The starting design was an antibody Fv that lay against a helical face of its target, the putative catalytic core domain of a MazG NTP pyrophosphohydrolase from Pseudomonadota. Nothing was measured: all structures and outcomes described here came from a predictive model.

Target sequence: MTDPKFIELIEAATKEAEKAMLKFPQPNYVLLKIAEEAGEVVKEGVHCSEGRGDYKNLKTEITQVIAMLYRLHQEGDQTIGLEPIKNF

Starting design: VH: QVHLVQSGAEVKKPGASVKVSCKASGYDLRDGFIHWVRQAPGQRLEWMGWILLPFDITRYSQKFQDRVTITRDTSASTAYMELSSLRSEDTAVYYCALETSSFSGWAIAIWGQGTMVTVSS VL: DIVMTQSPDSLAVSLGERATINCKSSQNLLDEPLNEDDLAWYQQKPGQPPKLLFYWADTRASGVPDRFSGSGSGTDFTLTISSLQAEDVAVYYCHQDLIIPSTFGGGTKVEIK

Predicted structure:
């Protein structure tokens, strides 16, 4: 059984990824943006551990990383010729 | 050209269930969200729930949580909505609709023709 | 839940004149990562499903005539028909899909005066 709270993140991430694929079409720096969003997760995570962050913001940043990973799966990264992962 | 074709009109008695189908052509129902939205005569559109493809993750409006079930049959490119314990206030046109990045823009963009469900004694 | 409030409930406009429809949300509709308001406009004619006119408040859907325009941000949005045509007689709905449950406005019926 999958955690209902994590399922909510998957829902949110998928919707954001599909919006992003429409608004910011390929070619787009998908791999670089994954790294950027992962950095935001680390930054907000550190803030939360120091008592000066917001766990809702951390959840939002986690959602963005998952969104970009889903986008990588669906479209790859055309700036470097990386094919959609779903094709394999 | 993606089309959503819904099953025909239904007349039901109170306490029965109805299952409405929504068949896609030109689209495999592998990505996006299938929404179910109803509209009682003269009333606003009311969101009932969705199923997230490809994961089959469902979310329901709290109003319908205990009575609605949304499912998908990938091999038939068909989604279903079942509403149980019908009441007269459930008389409405029921729509399926597709939300995806691939068509007309981001929103609930592709709508089925609607299925009239009439609940009467 | 986000409450979507439309005004007016009905509107009678002479052919060729401007029709203005307002929609107010109970919460800010900005999808911050996209920098877009998650607000759509639909046209619904009798016996038909809704037809998408605008998404992200002001982005025109394919096939929507130039006389339609969407504007606004945050919590206040407007749909304008610059020169009403006979085929524009319909009920118009605003819709938010930022927060579950997604919600629709009460509708604005546009008629010929």
């Amino acid at each position: 059984m999958t955690d209902p709270k994590f399922i909510e993140l998957i829902e949110a991430a998928t919707k954001e990824a599909e919006k992003a694929m429409l608004k910011f079409p390929q070619p787009n720096y998908v791999l670089l943006k994954i790294a950027e969003e992962a950095g935001e997760v680390v930054k907000e995570g550190v803030h939360c551990s120091e008592g000066r962050g917001d766990y809702k913001n951390l959840k939002t940043e986690i959602t963005q990383v998952i969104a970009m990973l889903y986008r990588l799966h669906q479209e790859g990264d055309q700036t470097i010729g990386l094919e959609p992962i779903k094709n394999f | 050209q993606v089309h959503l074709v819904q099953s025909g009109a239904e007349v039901k008695k109170p306490g029965a269930s109805v299952k409405v189908s929504c068949k896609a052509s030109g689209y495999d129902l592998r990505d996006g969200f299938i929404h179910w939205v109803r509209q009682a005569p003269g009333q606003r559109l009311e969101w009932m729930g969705w199923i997230l493809l490809p994961f089959d993750i469902t979310r329901y409006s709290q109003k319908f949580q205990d009575r609605v079930t949304i499912t998908r049959d990938t091999s038939a490119s068909t989604a279903y909505m079942e509403l149980s314990s019908l009441r007269s206030e459930d008389t409405a046109v029921y729509y399926c609709a597709l939300e995806t990045s691939s068509f007309s823009g981001w929103a609930i963009a592709i709508w089925g023709q609607g299925t009239m469900v009439t609940v009467s004694s | 839940d986000i409450v979507m409030t439309q005004s007016p409930d009905s509107l009678a406009v002479s052919l060729g004149e401007r029709a203005t429809i307002n929609c107010k949300s109970s919460q800010n509709l900005l999808d911050e990562p996209l920098n877009e308001d998650d607000l759509a406009w639909y046209q619904q004619k009798p016996g038909q499903p809704p037809k998408l006119l605008f998404y992200w408040a002001d982005t025109r859907a394919s096939g929507v005539p130039d006389r339609f325009s969407g504007s606004g941000s945050g919590t206040d949005f407007t749909l304008t028909i610059s020169s009403l045509q006979a085929e524009d007689v319909a009920v118009y709905y605003c819709h938010q899909d930022l927060i579950i449950p997604s919600t629709f406005g009460g509708g604005t019926k546009v008629e010929i005066k």

Residues are numbered sequentially along each chain, not by an antibody scheme. Heavy-chain L52, F55 and I57 covered a patch formed by target I7, I10, E11, T14 and Y70, while heavy-chain W106 and light-chain W56 lay against target K19 and L22. Acidic residues from both chains paired with target K15, K19 and K23. Each variant was compared with the parent sequence, the best design up to that point.

## Variant 1

Heavy-chain D31A/T58L/S101Y was combined with light-chain L34I. D31 had hydrogen-bonded to target Q74, T58 had grazed E11, and S101 had rested on E18. L34 had touched target K19 and A20, with a backbone hydrogen bond to K23.

The variant was predicted to bind far worse, and the model could not place it reliably. Alanine cannot make the side-chain bond to Q74, and tyrosine may have been too bulky at position 101, but neither explanation was tested alone.

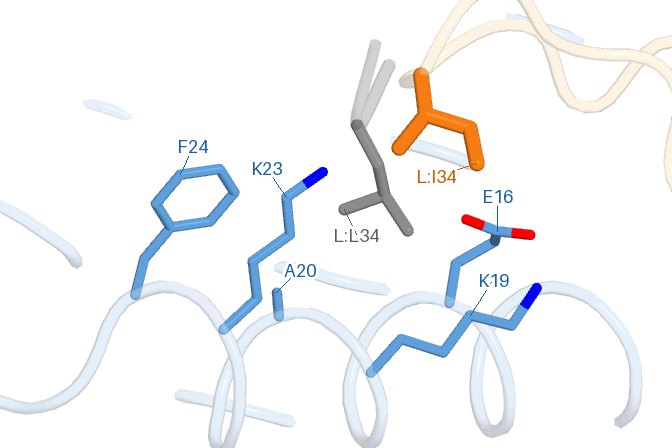
Light-chain L34I is shown near target K19, A20 and K23, with the old side chain in gray, the new one in orange and target residues in blue. In every panel, a dashed line is a polar contact in that particular model; the description keeps to bonds found in a majority of the models.

## Variant 2

In heavy-chain G32L/R59Y/W106Y, the glycine had only brushed target E18. R59 had formed salt bridges with target E8 and E11, and W106 had spanned K15, E18, K19 and L22.

The predicted effect was strongly negative. No dependable pose emerged, perhaps because the variant gave up a positive charge facing two glutamates and shrank a broadly contacting ring at the same time.

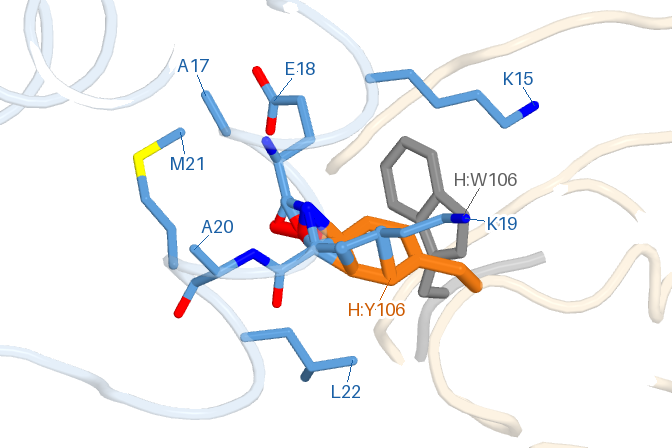
Heavy-chain W106Y is shown with target K15, E18, K19 and L22.

## Variant 3

Heavy-chain F33N/F55Y was paired with light-chain Y55M. F33 had leaned on target K15 and F55 on I10 and Y70, whereas the framework residue Y55 had no consistent contact.

By the model, this variant was less likely to bind, and its position was uncertain. Both heavy-chain substitutions added polarity where a phenyl ring had met the target, which may have weakened the packing.

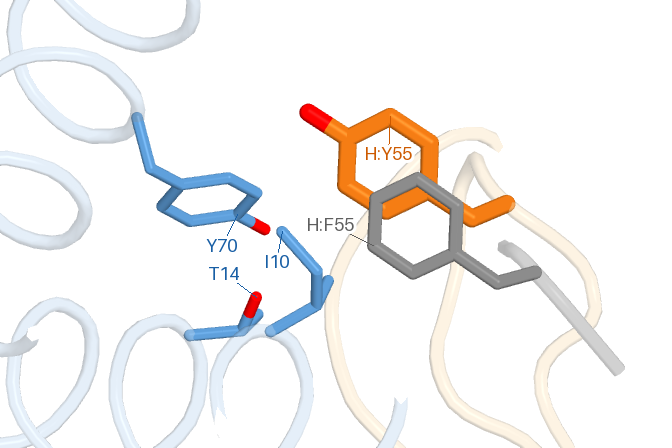
Heavy-chain F55Y is shown with target I10, T14 and Y70.

## Variant 4

This variant joined heavy-chain D31T/I34M/E99S to light-chain P33I. D31 had bonded to target Q74, E99 had paired with K15, and P33 had touched Q64. I34 had no regular contact.

Together the substitutions were predicted to diminish binding sharply. With no trustworthy pose to inspect, the loss could not be traced to any one of them.

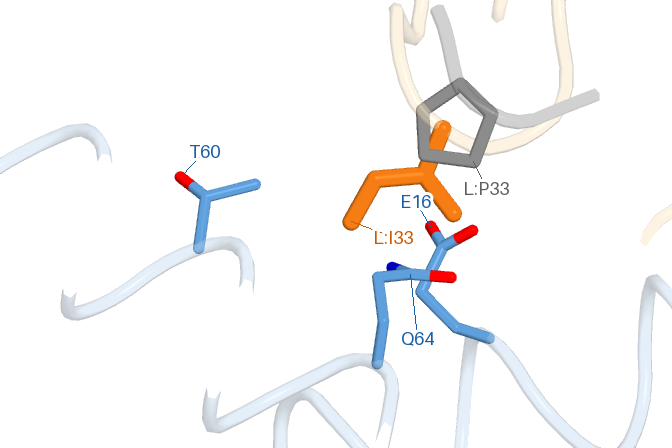
Light-chain P33I, laid onto the parent's pose, is shown with target E16, T60 and Q64.

## Variant 5

Heavy-chain G32V/F33L came with light-chain Y55F/D97E. G32 had skimmed target E18, F33 had packed against K15, and D97 had formed a salt bridge with the same lysine. Y55 had no steady partner.

The variant was predicted to bind much more weakly and could not be docked with confidence. As in variant 2, a branched side chain had replaced G32, so that position may have had little room, although other substitutions accompanied it both times.

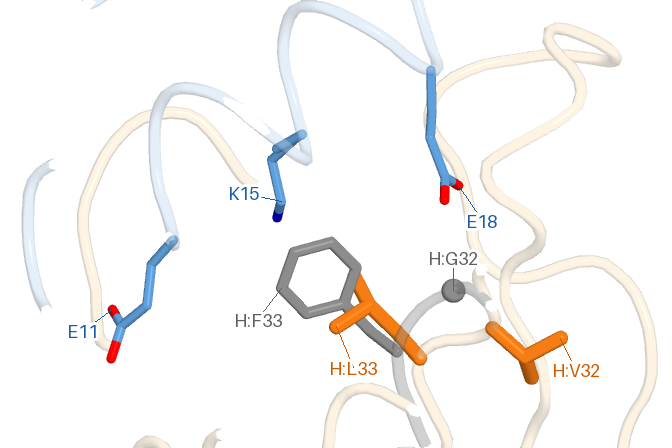
Heavy-chain G32V/F33L, laid onto the parent's pose, is shown with target E11, K15 and E18.

## Variant 6

The single substitution heavy-chain E99R reversed the charge of a CDR-H3 residue that had formed a salt bridge with target K15.

It was predicted to boost binding, and this variant became the parent sequence. R99 itself made no lasting contact with the target. Elsewhere in the heavy chain, S101 gained backbone and side-chain hydrogen bonds to target E18, D31 gained a salt bridge with K86, and R59 lost its bridge with E8. The benefit was therefore probably indirect, perhaps a reseating of the loop. A salt bridge that looked useful had proved dispensable in the model.

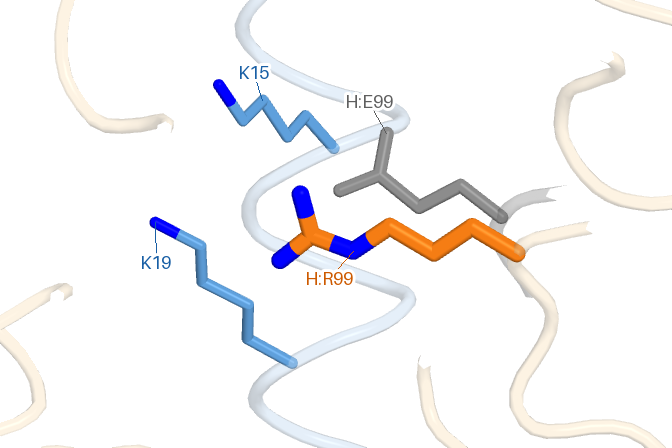
Heavy-chain E99R is shown with target K15 and K19.

## Variant 7

Heavy-chain F33Y/P54G/R59E was tried with light-chain D31Y. F33 had contacted target K15, P54 had grazed Y70, and R59 had paired with E11. Light-chain D31 had bridged to target K19 while lying near the like-charged E16.

This variant was far less likely to bind, by the model, which found no convincing placement. In the parent's pose, R59E would set one acid against another and D31Y would remove a partner of K19, so poorer charge matching was a plausible cause.

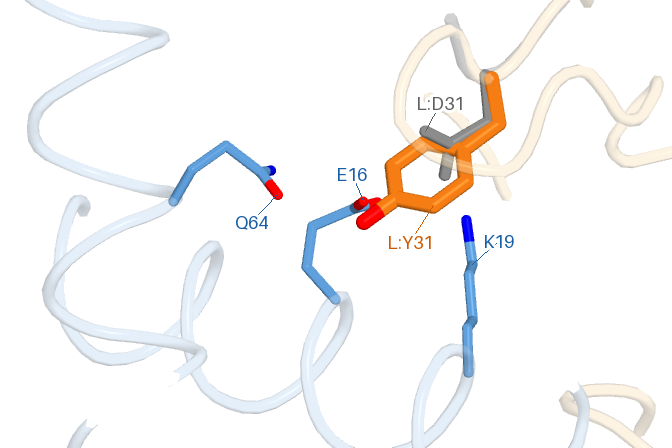
Light-chain D31Y, laid onto the parent's pose, is shown with target E16, K19 and Q64.

## Variant 8

Heavy-chain R99K/S102P/I108V altered three residues without stable target contacts. The accompanying light-chain L34Y replaced the leucine that had touched target K19, A20 and K23.

Predicted binding was essentially unchanged, and the parent was kept. Y34 hydrogen-bonded to the side chain and backbone of target E16 and packed against K19, K23 and F24. However, light-chain P33, D38 and D97 lost interactions with target Q64, K19 and K15, respectively. The gains and losses may have cancelled.

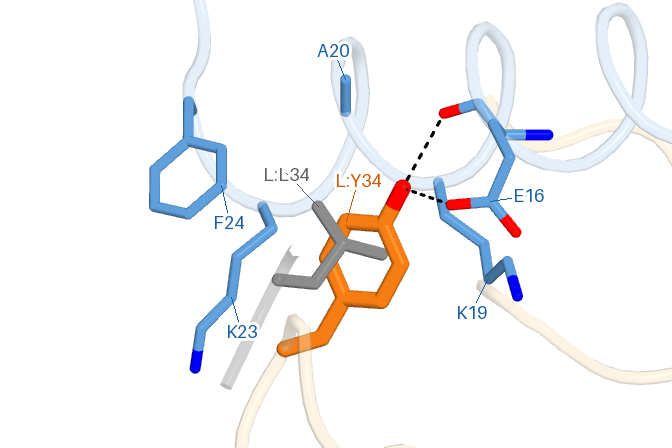
Light-chain L34Y is shown with target E16, K19, K23 and F24.

## Variant 9

Heavy-chain F33W/T100S was combined with light-chain P33I/L34D. F33 had packed only on target K15, and T100 had brushed E18. P33 had met target Q64, and L34 had lain against K19 and A20, its backbone bonded to K23.

The variant was predicted to bind more tightly, and all four substitutions were carried forward. W33 covered target T14, K15 and E18, while I33 reached E16, T60 and Q64. D34 kept the backbone bond and added a salt bridge with K19, despite lying near E16. At target K15, light-chain D38 took over the salt bridge from D97, and heavy-chain W50 lost its packing.

Broader packing and an extra charge pair probably helped, but their shares could not be separated. P33I had also appeared in variant 4, a reminder that a group's outcome says little about each member.

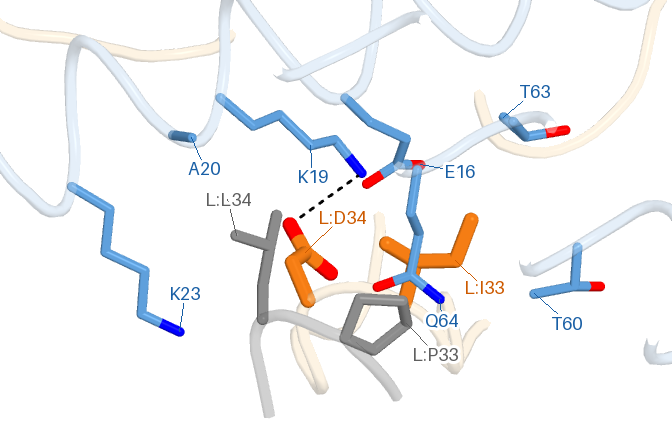
Light-chain P33I/L34D is shown with target E16, K19, K23, T60 and Q64.

## Variant 10

Heavy-chain W33R/W50N/L52Y replaced three neighboring hydrophobic residues. W33 had covered target T14, K15 and E18, W50 had touched E11, and L52 had packed on E11 and T14.

A large drop in binding was predicted. R33 formed salt bridges with target E11 and E18 and a hydrogen bond to T14, and Y52 bonded to Y70. N50 lost contact, however, and the heavy-chain D31 bond to Q74 and light-chain D38 bridge to K15 disappeared. The new polar interactions, which must compete with water, apparently did not repay these losses.

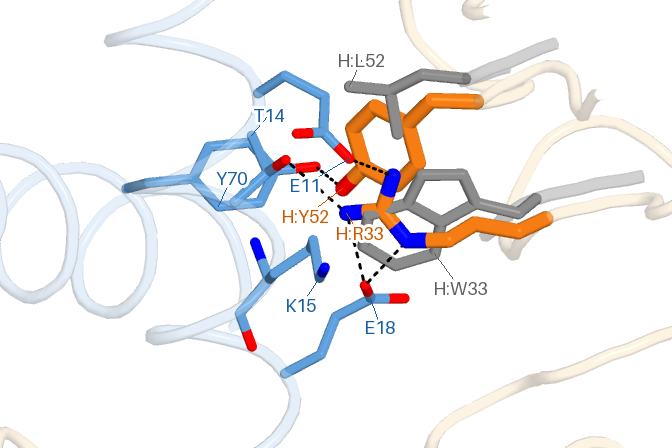
Heavy-chain W33R/L52Y is shown with target E11, T14, K15, E18 and Y70.

## Variant 11

Next came heavy-chain I57W/R59K/F103R. I57 had packed on target I7 and E11, R59 had formed a salt bridge with E11, and F103 had lightly touched L22.

The variant was predicted to bind much worse. W57 contacted target I7 and I10, but K59 made no salt bridge and R103 found no partner. Heavy-chain L52 and F55 also lost contact with target T14 and Y70, respectively. The larger ring may have displaced CDR-H2, and keeping a positive charge at position 59 had not been enough to keep the pairing.

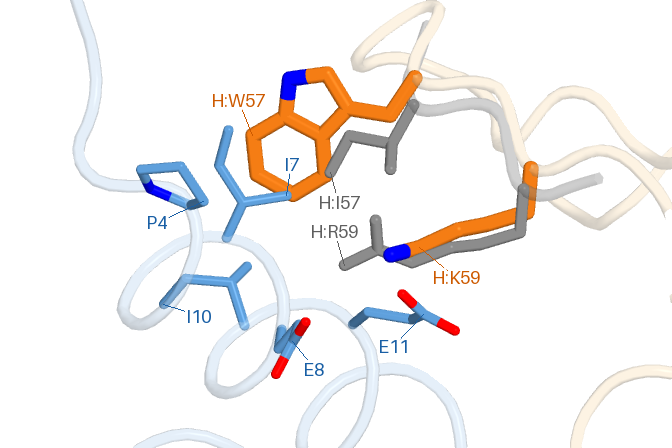
Heavy-chain I57W/R59K is shown with target I7, E8, I10 and E11.

## Variant 12

Heavy-chain D31S/W33F/P54A/S104G made four residues smaller. D31 had bonded to target Q74, and W33 had spanned T14, K15 and E18. P54 and S104 had just reached target Y70 and L22, respectively.

The predicted effect was negative. A54 packed on Y70, but S31 lost the hydrogen bond and F33 packed only on K15. That lysine also lost its bridge with light-chain D38 and lay near the like-charged heavy-chain R99. Reduced coverage and poorer charge balance were both plausible causes.

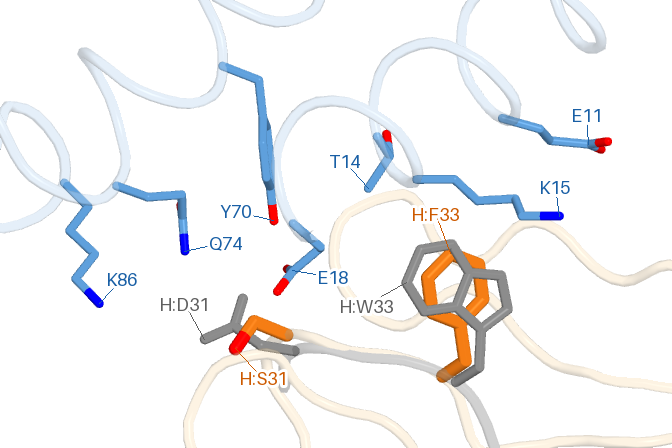
Heavy-chain D31S/W33F is shown with target T14, K15, E18, Y70 and Q74.

## Variant 13

Heavy-chain D31T/W33F was joined by light-chain I33N. D31 had bonded to target Q74, W33 had covered T14, K15 and E18, and I33 had packed on E16, T60 and Q64.

The model made this variant much less likely to bind. T31 lost the hydrogen bond, F33 retained only K15, and N33 retained only E16. Light-chain D34 and D38 also lost their links to target K23 and K15, respectively. The steeper decline than in variant 12 might reflect weakened packing by both chains at once.

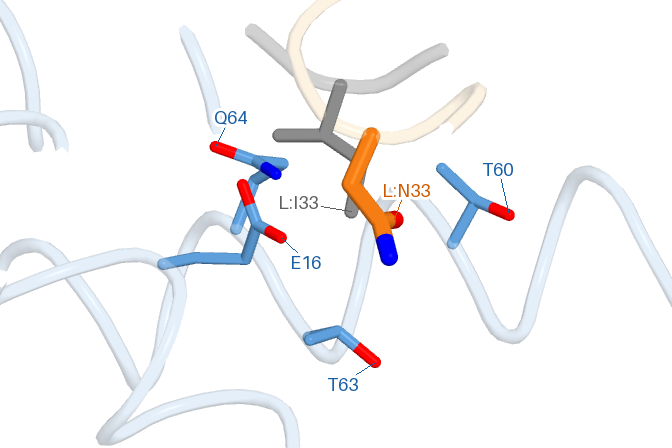
Light-chain I33N is shown with target E16, T60, T63 and Q64.

## Variant 14

Heavy-chain R30T/I108L and light-chain S102L changed three loop residues, none of which had steadily touched the target.

The variant was predicted to bind better and became the parent sequence. The new residues made no steady contacts either, and heavy-chain W50 lost its packing on target E11. The contacts did not explain the gain, though an effect on loop shape was possible.

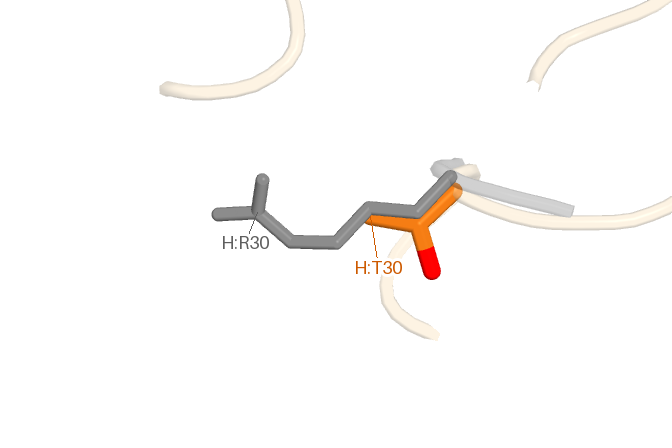
Heavy-chain R30T is shown, with no target residue close enough to be drawn.

## Variant 15

Heavy-chain F55Y/W106T was combined with light-chain I33P/Y55F. F55 had packed on target I10, T14 and Y70, and W106 on E18 and K19. I33 had touched target E16, T60 and Q64, and Y55 had by now settled against L22.

These substitutions were predicted to diminish binding greatly. The new heavy-chain tyrosine hydrogen-bonded to T14, and the light-chain phenylalanine kept L22. However, T106 packed only on K19 and P33 only on E16, so lost packing at these two positions seemed the likelier cause.

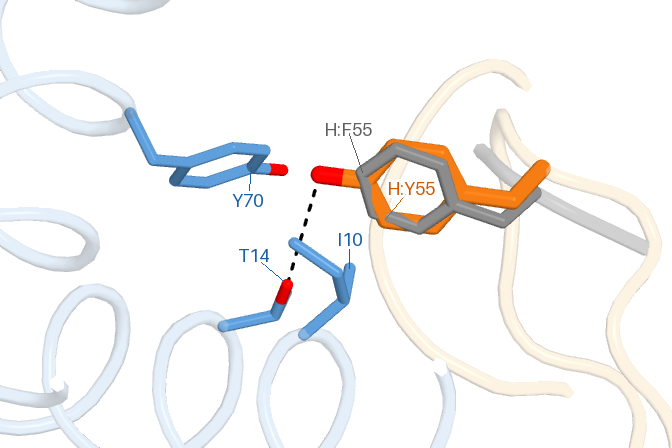
Heavy-chain F55Y is shown with target I10, T14 and Y70.

## Variant 16

Heavy-chain S104G was tested alone, at a position with no persistent target contact in this parent.

The predicted effect was neutral, and the parent was retained. Glycine made no contact either, suggesting that this substitution had contributed little to the decline in variant 12.

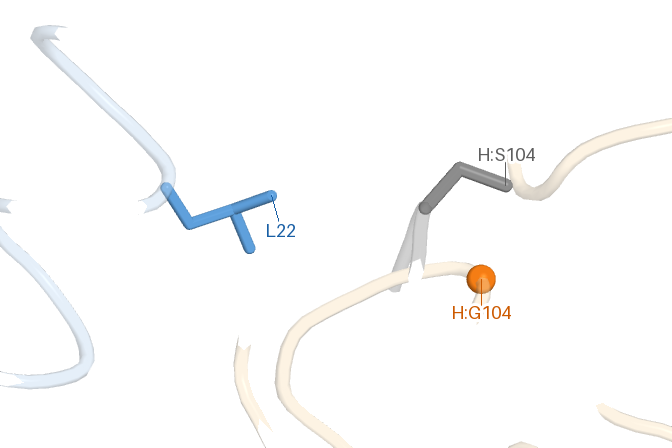
Heavy-chain S104G is shown with target L22.

## Variant 17

Heavy-chain S104G/A107S was tried with light-chain D37N. None of the original residues had consistently engaged the target.

The variant was predicted to bind about as well as the parent and was not adopted. The replacements also stayed out of contact. Light-chain D37, unlike nearby acids, had no lysine partner, which may explain why its charge could be spared.

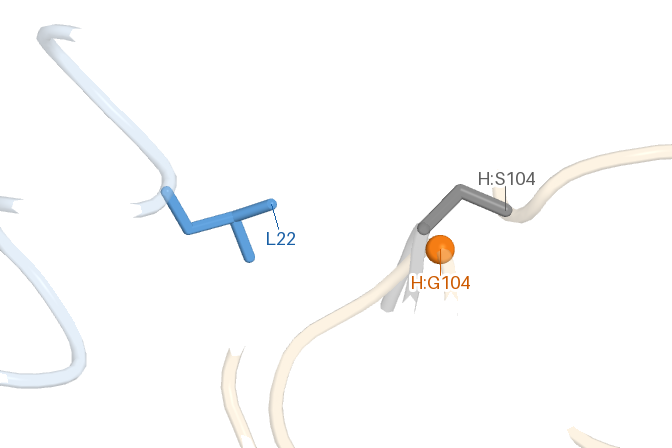
Heavy-chain S104G is shown beside target L22.

## Variant 18

Heavy-chain W33F/S100T/L108I and light-chain I33P restored four starting residues. W33 had covered target T14, K15 and E18, S100 had grazed E18, and L108 had no steady contact. I33 had packed on target E16, T60 and Q64.

The variant was predicted to bind far more weakly. F33 merely skimmed the helix, P33 kept only E16, and heavy-chain S101 lost both hydrogen bonds to target E18. Together with variants 12, 13 and 15, this pointed to the value of the larger residues at position 33 of each chain, although neither was ever changed alone.

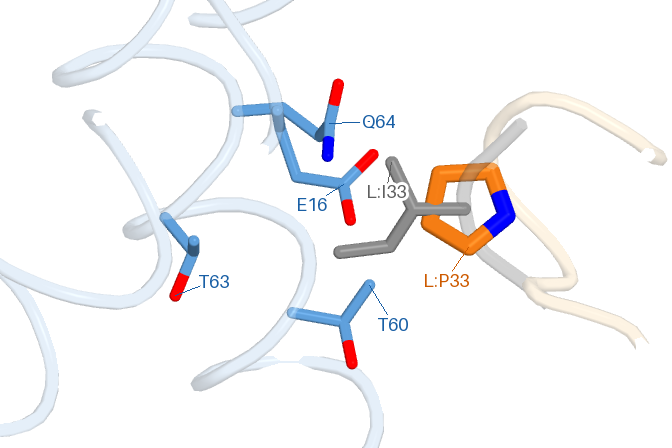
Light-chain I33P is shown with target E16, T60, T63 and Q64.

## The best design and its lessons

The best design was variant 14, carrying heavy-chain R30T/F33W/E99R/T100S/I108L and light-chain P33I/L34D/S102L. It was predicted to bind far better than the starting design, with a confidently modelled interface.

Best design: VH: QVHLVQSGAEVKKPGASVKVSCKASGYDLTDGWIHWVRQAPGQRLEWMGWILLPFDITRYSQKFQDRVTITRDTSASTAYMELSSLRSEDTAVYYCALRSSSFSGWALAIWGQGTMVTVSS VL: DIVMTQSPDSLAVSLGERATINCKSSQNLLDEIDNEDDLAWYQQKPGQPPKLLFYWADTRASGVPDRFSGSGSGTDFTLTISSLQAEDVAVYYCHQDLIIPLTFGGGTKVEIK

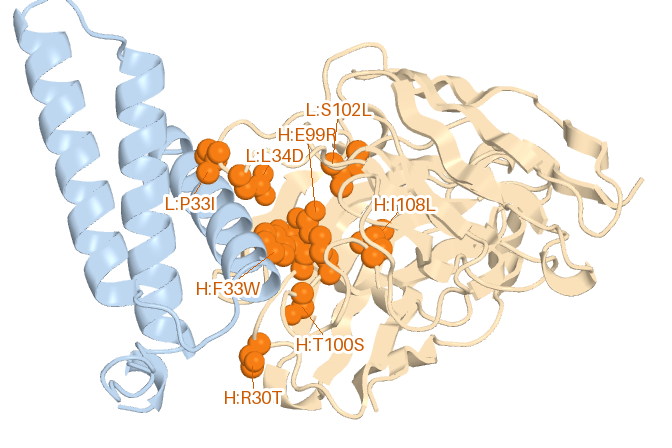
The whole final complex is shown with the target in pale blue, the binder in pale orange and side chains that differ from the start as orange spheres.

The predictions favored broad hydrophobic coverage of the target helix, including the carbon-rich stems of its charged side chains. Heavy-chain W33 and W106 covered target T14, K15, E18 and K19, while heavy-chain L52, F55 and I57 covered the patch around I7, I10 and Y70. Light-chain I33 reached target T60 and Q64, and light-chain Y55 and W56 lay against L22.

Around this packing, the model favored matched polar partners: acids at light-chain 31, 34, 36 and 38 for target K15, K19 and K23, arginine at heavy-chain 59 for E11, serine at heavy-chain 101 for E18, and aspartate at heavy-chain 31 for Q74. At heavy-chain 99, it preferred arginine to glutamate even without a steady contact.

The predictions argued against shrinking either heavy-chain tryptophan at 33 or 106 or the isoleucine at light-chain 33, replacing heavy-chain R59 or D31, enlarging heavy-chain G32, and trading hydrophobic packing for extra polar bonds. Because those substitutions were always made in groups, each warning remained an inference.